# A nanobody against a bacterial cupin, side chain by side chain

The surface that this nanobody covered, on a bacterial cupin domain-containing protein, had two characters. Its strands offered threonines, valines and charged side chains, while the loops beside them presented a proline and aromatic rings among more polar residues. Every structure here was a model of the two proteins together, and every binding outcome a prediction drawn from such models.

The target's sequence: MKKNANLYDPSSASLSEEVTETLYVDEWVRIERIISTGQASPEGFWYDQKENEWVCVLEGQGAIQWEDGSTKVLDRGEWVLIPAHVRHRVLSTSATPPCIWLAFFWKC

The starting nanobody: EVQLVESGGGLVQPGRSLTLSCAASGFTVSTSTMGWYRQAPGKQRELVALIYAVITEYADSVKGRFTISRDNAKNSIYLQMNSLRPEDTALYYCAKALMGGRLQGEEYYGYWGQGTQVTVSS

Here is the predicted structure of the unmutated complex.
């Protein structure tokens, strides 16, 4: 019998790109683990998503920037709720240790 | 260096099928958001299909007829186009997003191939 995967295991991390694992998906909700190793949104890039997003940092540090210029730096255990269509971008992610995100997406 | 090379376009009759291929280098397809876009003459470029991890999404106009797929060993994506219609005539582009995620807007894609022409006519 196989055991559940360990969210803190960074062994799939990539130095060149974020690595996303879909943990669950159905008609209403998507759950992802994302491992970043310093990747950030390019200048001018903004997410504008149909889904609400709840995201926390399990390890490392990630920073999110909103369109009004405000930022939130998330350390281990910290989270943010990003409502649908609220424009945001990833300002920075830690490389050492890798930034591990756990994200929940659901429709309005 | 990121490169995307499309192939498989051509002239076909309505109702026939084509398979488009996009060979990628300089990055790993399996961990990227990849898309097929198309642009008909005089129209804006539009999303046809995207693939992101285990998620695939399609434009309403092609749903049920087109299938996007990925071959990780060949670092490639494909677009199987069945039941082609004259309205599918367009220049088809393979694209890579700048970030991960379910990204439908053209502005999210920073790397593009040169395109492969698909023409569906009697």
């Amino acid at each position: 019998m196989k055991k559940n995967a360990n969210l803190y295991d960074p062994s799939s991390a990539s130095l060149s790109e974020e690595v996303t694992e879909t943990l669950y998906v159905d008609e209403w909700v998507r759950i992802e683990r994302i491992i970043s190793t310093g990747q950030a949104s390019p200048e001018g890039f903004w997410y504008d998503q149909k889904e609400n997003e709840w995201v926390c940092v399990l390890e490392g540090q990630g920073a999110i920037q909103w369109e009004d210029g405000s930022t939130k730096v998330l350390d281990r255990g910290e989270w943010v709720l990003i409502p649908a269509h609220v424009r945001h971008r990833v300002l920075s992610t830690s490389a050492t240790p890798p930034c591990i995100w756990l994200a929940f997406f659901w429709k309005c | 260096e990121v490169q995307l090379v499309e192939s498989g376009g051509g002239l076909v009759q309505p109702g026939r099928s084509l398979t488009l291929s996009c060979a990628a280098s300089g990055f790993t397809v399996s961990t990227s958001t990849m898309g097929w876009y198309r642009q008909a003459p005089g129209k804006q470029r539009e999303l046809v299909a995207l693939i992101y991890a285990v998620i695939t999404e399609y434009a309403d106009s092609v749903k049920g007829r087109f299938t996007i797929s990925r071959d990780n060993a060949k670092n490639s994506i494909y677009l199987q186009m069945n039941s082609l219609r004259p309205e599918d005539t367009a220049l088809y582009y393979c694209a890579k997003a700048l970030m991960g995620g379910r990204l439908q807007g053209e502005e999210y894609y920073g790397y593009w191939g040169q395109g492969t022409q698909v023409t569906v006519s009697s």

Residues were numbered sequentially along each chain, without an antibody scheme. Of the nanobody's three binding loops, CDR1 lay by target Glu17 and Val19, and CDR2 rested on target strand residues Thr20, Thr22, Arg30 and Glu32. CDR3 covered much of the target loop from Ala40 to Glu51. Each mutant was made from, and compared with, the best design so far, called the working design.

## CDR2 on the strands

We began with Ala53Asn in CDR2, where the binder's alanine only grazed target Thr20 and Thr22. This mutant was a far better predicted binder and became the working design. Asn53 formed a hydrogen bond to Thr22, although binder Tyr52 lost its own to Thr20. The amide probably supplied a polar partner that alanine's methyl group could not.

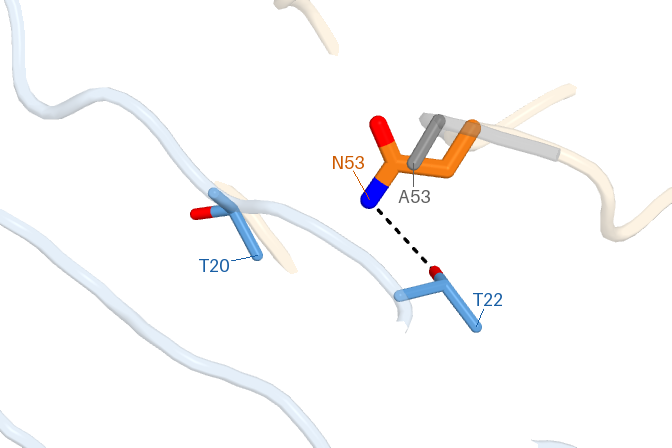
Ala53Asn beside target Thr20 and Thr22, with the old side chain gray, the new one orange and the target's residues blue. Only one of the repeated predictions is pictured each time, with dashes for its possible hydrogen bonds; the text counts only contacts that most of the models share.

## CDR3 on the aromatic loop

Leu103Tyr put a ring in place of a CDR3 leucine that rested against target Phe45 and Tyr47. The swap was expected to reduce affinity greatly. No reliable pose emerged, so there were no new contacts to read, but the rigid ring may have been too large for the space.

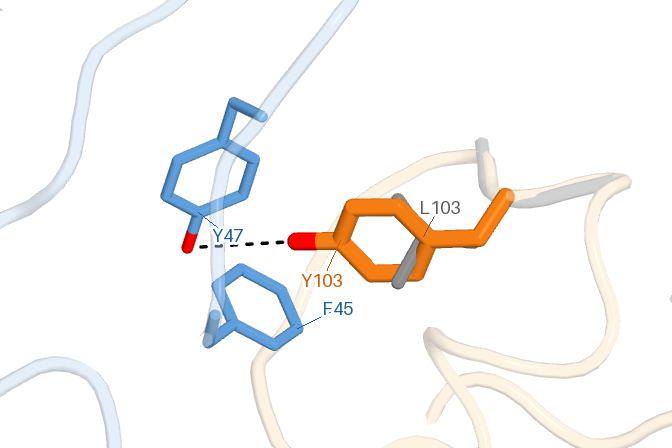
Leu103Tyr with target Phe45 and Tyr47.

Leu103Met tried a flexible chain against the same two target rings. By the score it was far inferior, and its placement was again uncertain. Hydrophobic character alone seemed insufficient, and leucine's branched shape may have mattered.

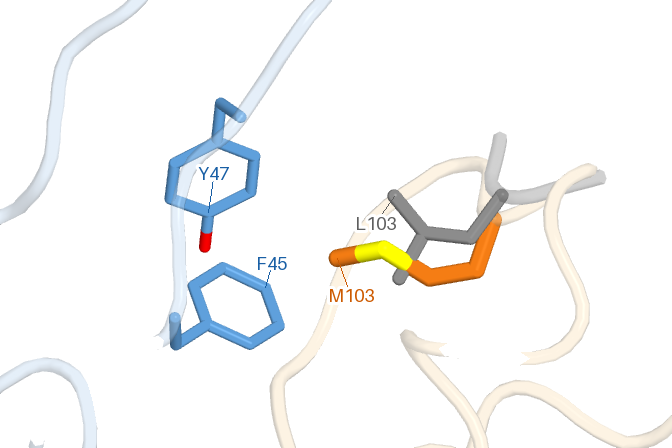
Leu103Met with target Phe45 and Tyr47.

Met99Leu made the opposite exchange, at a binder methionine lying across target Ala40, Ser41, Pro42 and Phe45. This was a much poorer predicted binder, with no dependable model of the complex. Perhaps the shorter, branched leucine could not follow the loop as methionine did.

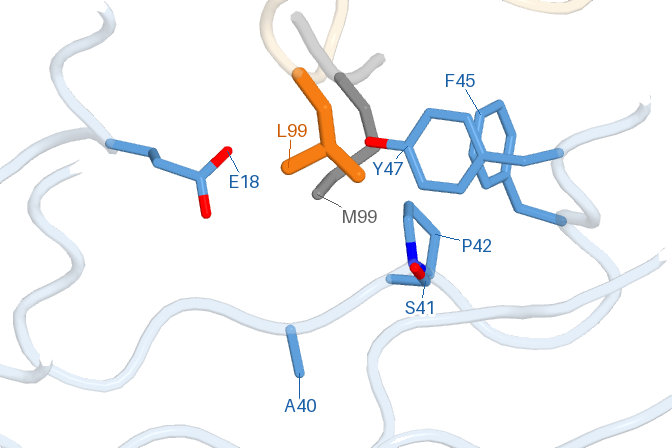
Met99Leu among target Ala40, Ser41, Pro42, Phe45 and Tyr47.

## The charged residues and the strand face

Binder Arg102 had mixed company: it formed a salt bridge with target Glu51 but sat near the positive target Arg30. Arg102Asp reversed its charge. Predicted affinity was about the same, and arginine stayed. Asp102 now faced a like charge in Glu51, while binder Thr31 gained a hydrogen bond to target Glu17. One repulsion may have been traded for another.

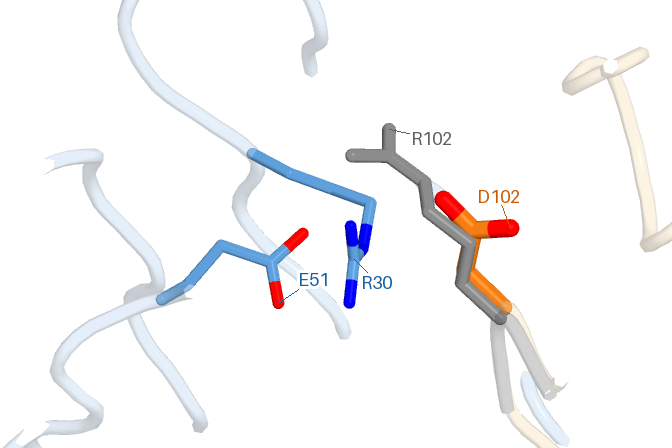
Arg102Asp with target Arg30 and Glu51.

Back in CDR2, Val54Ala trimmed a side chain that leaned on target Thr22. The mutant was inferior by the score. Alanine scarcely reached the threonine, which suggested that valine's extra methyl groups provided useful packing.

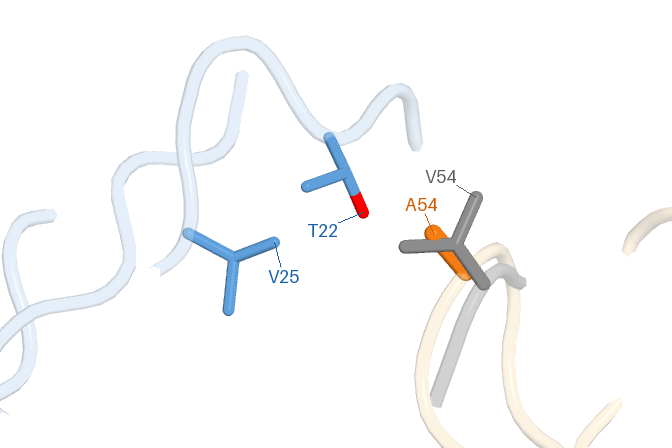
Val54Ala near target Thr22 and Val25.

Lys96Tyr replaced a CDR3 lysine that formed a salt bridge with target Glu17. It was expected to reduce affinity sharply, and the binder could not be placed with confidence. Losing the charge pair, adding a bulky ring, or both could have been responsible.

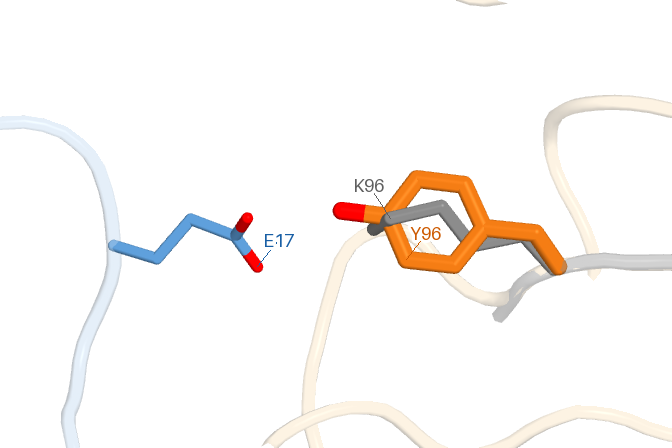
Lys96Tyr, laid onto the earlier design's pose, with target Glu17.

In CDR1, Thr28Asn changed a residue that just brushed target Glu17. The mutant was an equivalent predicted binder and was not kept. Asn28 had no consistent partner, while binder Gln104 gained a hydrogen bond to target Lys50. Position 28 seemed too peripheral for this swap to matter.

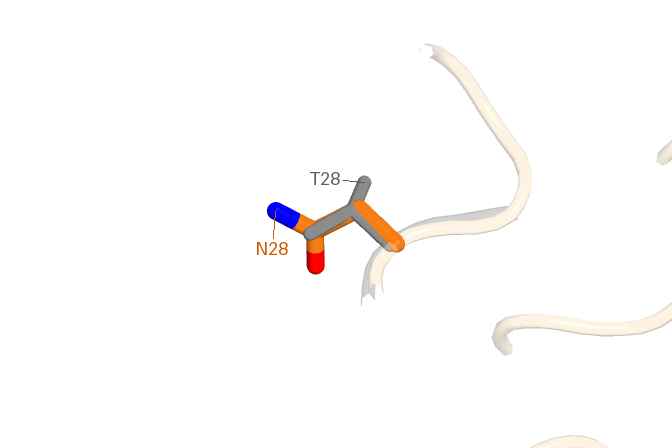
Thr28Asn, with no target residue near enough to be drawn.

Asn53Gln lengthened by one carbon the binder side chain that hydrogen-bonded to target Thr22. The result was a far poorer predicted binder. Gln53 instead lay against target Thr20 and bonded to its backbone, and binder Thr31 gained a hydrogen bond to target Glu17. These contacts apparently could not replace an amide held at the distance that suited Thr22.

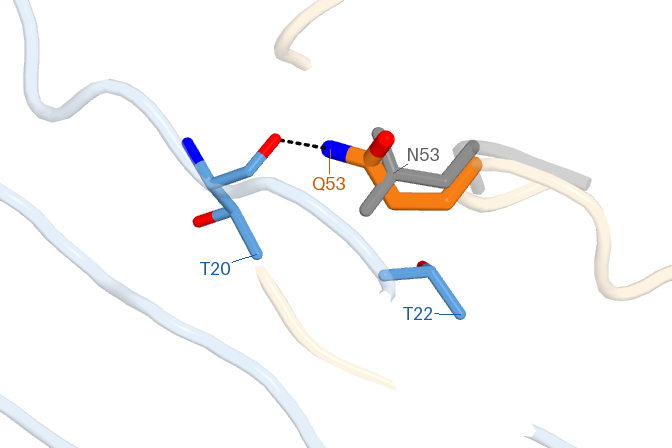
Asn53Gln beside target Thr20 and Thr22.

Arg102Gln removed the binder charge that paired with target Glu51 and opposed target Arg30. This swap was expected to reduce affinity. Glutamine made only glancing contact with either residue, so it probably gave up the salt bridge for little in return, though that left open why aspartate had been tolerated.

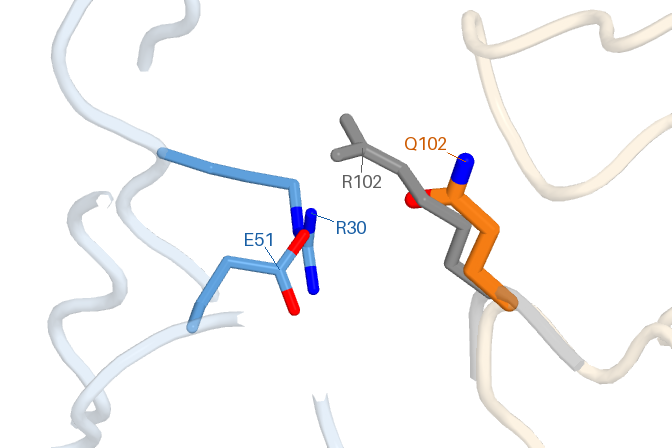
Arg102Gln with target Arg30 and Glu51.

## From CDR1 across the strands

Thr31His placed a ring at a CDR1 position that had no stable target contact in the working design. It was superior by the score, and His31 was carried forward alongside Asn53. The histidine hydrogen-bonded to target Glu17 and settled against both Glu17 and Val19, although binder Tyr108 lost its bond to the backbone of target Trp46. The likely advantage was a side chain that offered polar atoms and a flat packing face together.

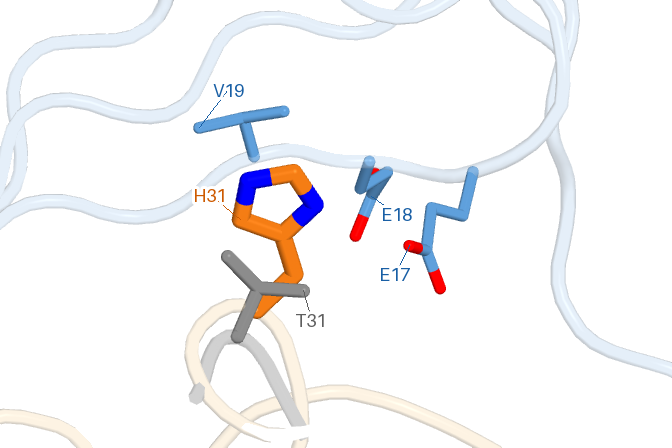
Thr31His with target Glu17, Glu18 and Val19.

Arg102Tyr tested an aromatic side chain where the binder's arginine bridged to target Glu51 near target Arg30. By the score the two designs were roughly level, so the working design stood. Tyr102 lay against Arg30, and that packing may have offset the lost salt bridge.

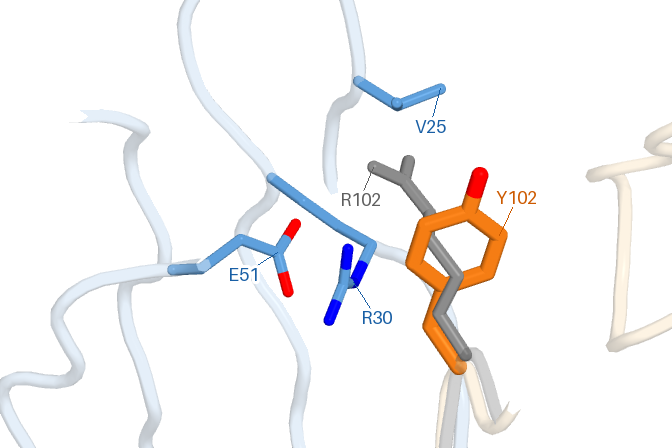
Arg102Tyr with target Val25, Arg30 and Glu51.

Tyr52Lys altered a CDR2 residue that covered target Thr20 and Glu32 and hydrogen-bonded to the latter. The mutant was a much poorer predicted binder, without a trustworthy pose. Lysine could in principle have paired with the glutamate, but it probably could not substitute for the ring's broad surface and firmly positioned hydroxyl.

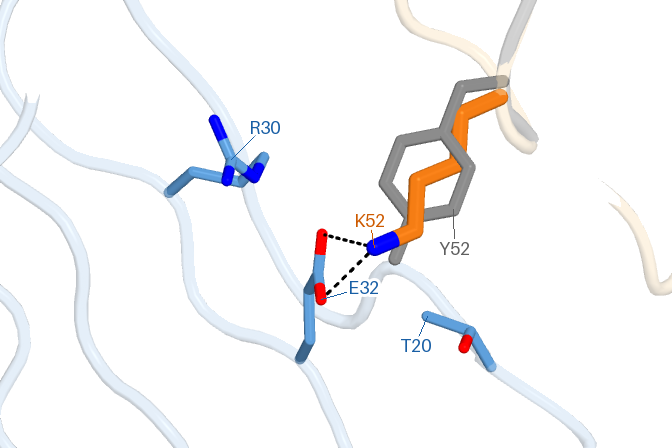
Tyr52Lys with target Thr20, Arg30 and Glu32.

## Along CDR3

Met99Ile introduced a branch where the binder's methionine now spanned target Ala40, Ser41, Pro42, Phe45 and Tyr47. It was far inferior by the score. Isoleucine kept the proline and both aromatic contacts but lost Ala40 and Ser41. Taken with the leucine mutant, this suggested that methionine's reach was important.

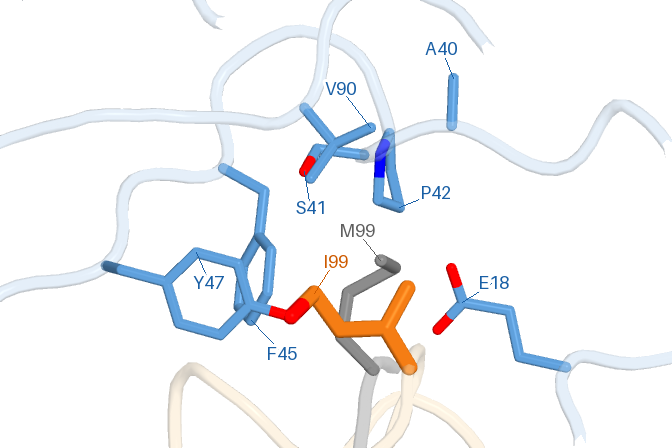
Met99Ile among target Ala40, Ser41, Pro42, Phe45 and Tyr47.

Leu103Ser put a small polar group where the binder's leucine touched target Tyr47. This was expected to reduce affinity substantially. Serine made no lasting contact, and binder Met99 also lost its packing against Tyr47. Binder Tyr108 picked up contact with that ring and binder Ser32 bonded to target Glu17, seemingly too little to compensate. Leucine may have both covered Tyr47 and helped position Met99.

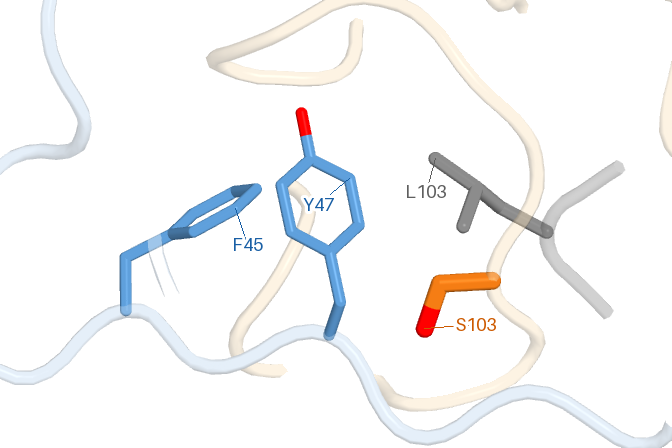
Leu103Ser with target Phe45 and Tyr47.

With Arg102Glu, an acid longer than aspartate replaced the binder arginine that paired with target Glu51 beside target Arg30. The mutant was a far poorer predicted binder. Glu102 formed a salt bridge with Arg30 but brought its negative charge close to Glu51. Aspartate had faced that repulsion too, in an earlier working design, so the contacts did not explain the difference.

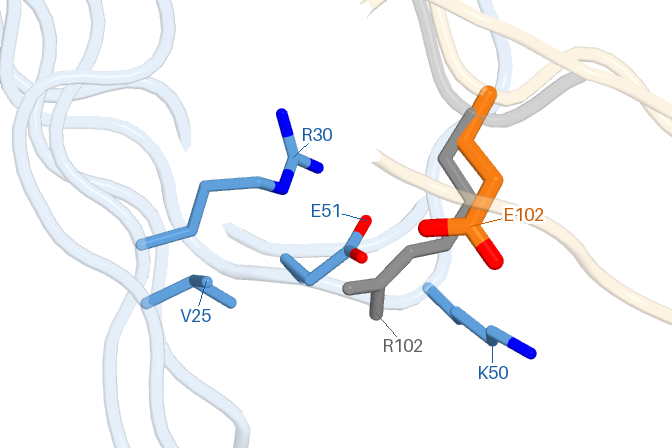
Arg102Glu with target Val25, Arg30, Lys50 and Glu51.

Gln104Ser shortened a binder side chain that hydrogen-bonded to target Lys50. Expected affinity was essentially unchanged, and glutamine was retained. Serine found no regular partner, so the bond was probably worth little, as is common where water competes for polar groups.

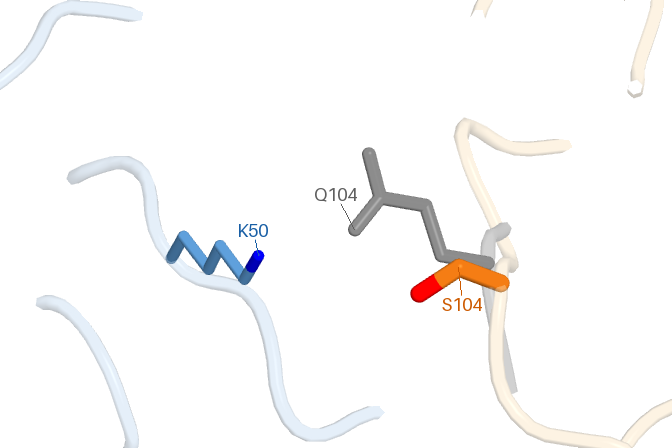
Gln104Ser near target Lys50.

Met99Tyr enlarged the binder residue lying on target Ala40, Ser41, Pro42, Phase45 and Tyr47. It was inferior by the score, though the drop was less severe than with leucine or isoleucine. Tyrosine kept those contacts, added target Glu18, Gln39 and Val90, and hydrogen-bonded to Glu18, while binder Leu98 lost touch with Pro42. The ring apparently had enough reach, but its bulk may have disturbed the neighboring fit.

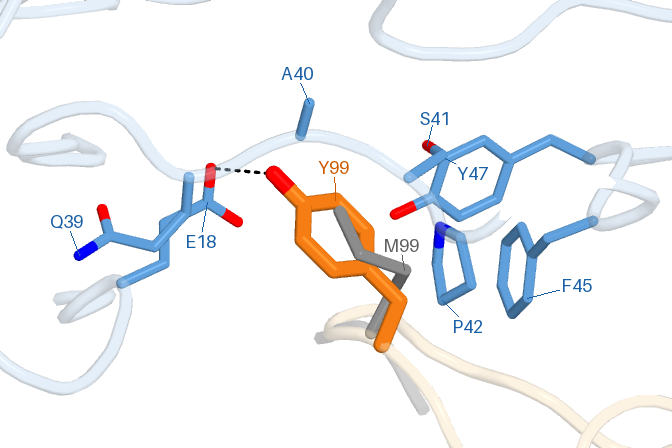
Met99Tyr among target Glu18, Gln39, Ala40, Ser41, Pro42, Phe45 and Tyr47.

Gly100Pro constrained a CDR3 position whose backbone hydrogen-bonded to target Tyr47. The swap was expected to enhance affinity, and it joined the working design. Proline preserved that bond and added packing against target Thr20. Binder Tyr52 and Asn53 each gained a hydrogen bond to Thr20, although binder Leu98 lost contact with target Pro42. The proline ring may have filled a gap while holding the loop in a suitable shape.

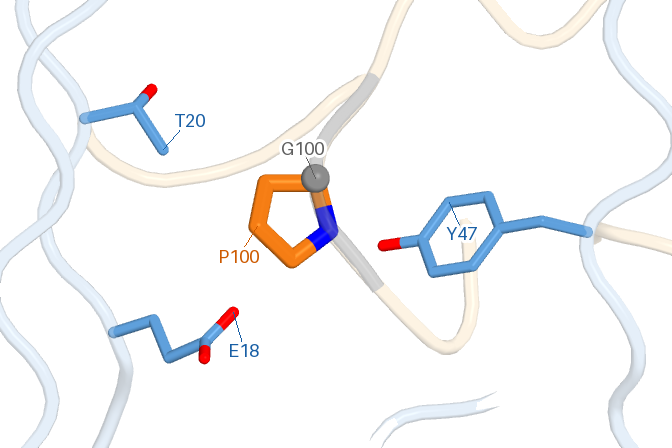
Gly100Pro with target Glu18, Thr20 and Tyr47.

## The whole interface

The best design overall carried Thr31His + Ala53Asn + Gly100Pro. It was a far better predicted binder than the start, with a confidently modeled interface.

Its sequence: EVQLVESGGGLVQPGRSLTLSCAASGFTVSHSTMGWYRQAPGKQRELVALIYNVITEYADSVKGRFTISRDNAKNSIYLQMNSLRPEDTALYYCAKALMPGRLQGEEYYGYWGQGTQVTVSS

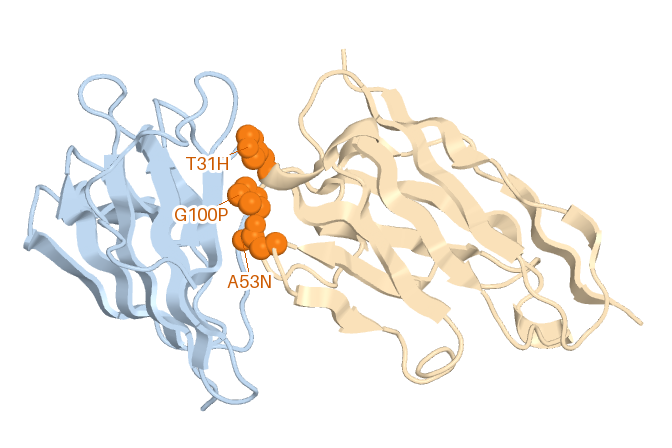
The final complex, with the target pale blue, the binder pale orange and the side chains that differ from the start as orange spheres.

So what did this target want from a binder? On its strands, the predictions favored hydrogen bonds supported by close packing: binder Tyr52 on target Thr20 and Glu32, a short amide at binder position 53 for target Thr20 and Thr22, and binder Val54 against Thr22. Around target Glu17, they favored histidine at binder position 31 and keeping binder Lys96.

On the target's aromatic loop, the predictions favored hydrophobic side chains of particular shapes: a long, unbranched methionine at binder position 99 and a leucine at 103. Proline at binder position 100 linked the two surfaces, touching target Thr20 while its backbone bonded to target Tyr47. Binder positions 28 and 104 each tolerated the one swap tried, and position 102 accepted arginine, aspartate or tyrosine about equally.

The predictions argued against lysine at binder position 52, a longer amide at 53, a trimmed side chain at 54, tyrosine at 96, glutamine or especially glutamate at 102, and every replacement tried at 99 and 103. Across this surface, they favored side chains of fitting length and shape over those that simply touched more of the target.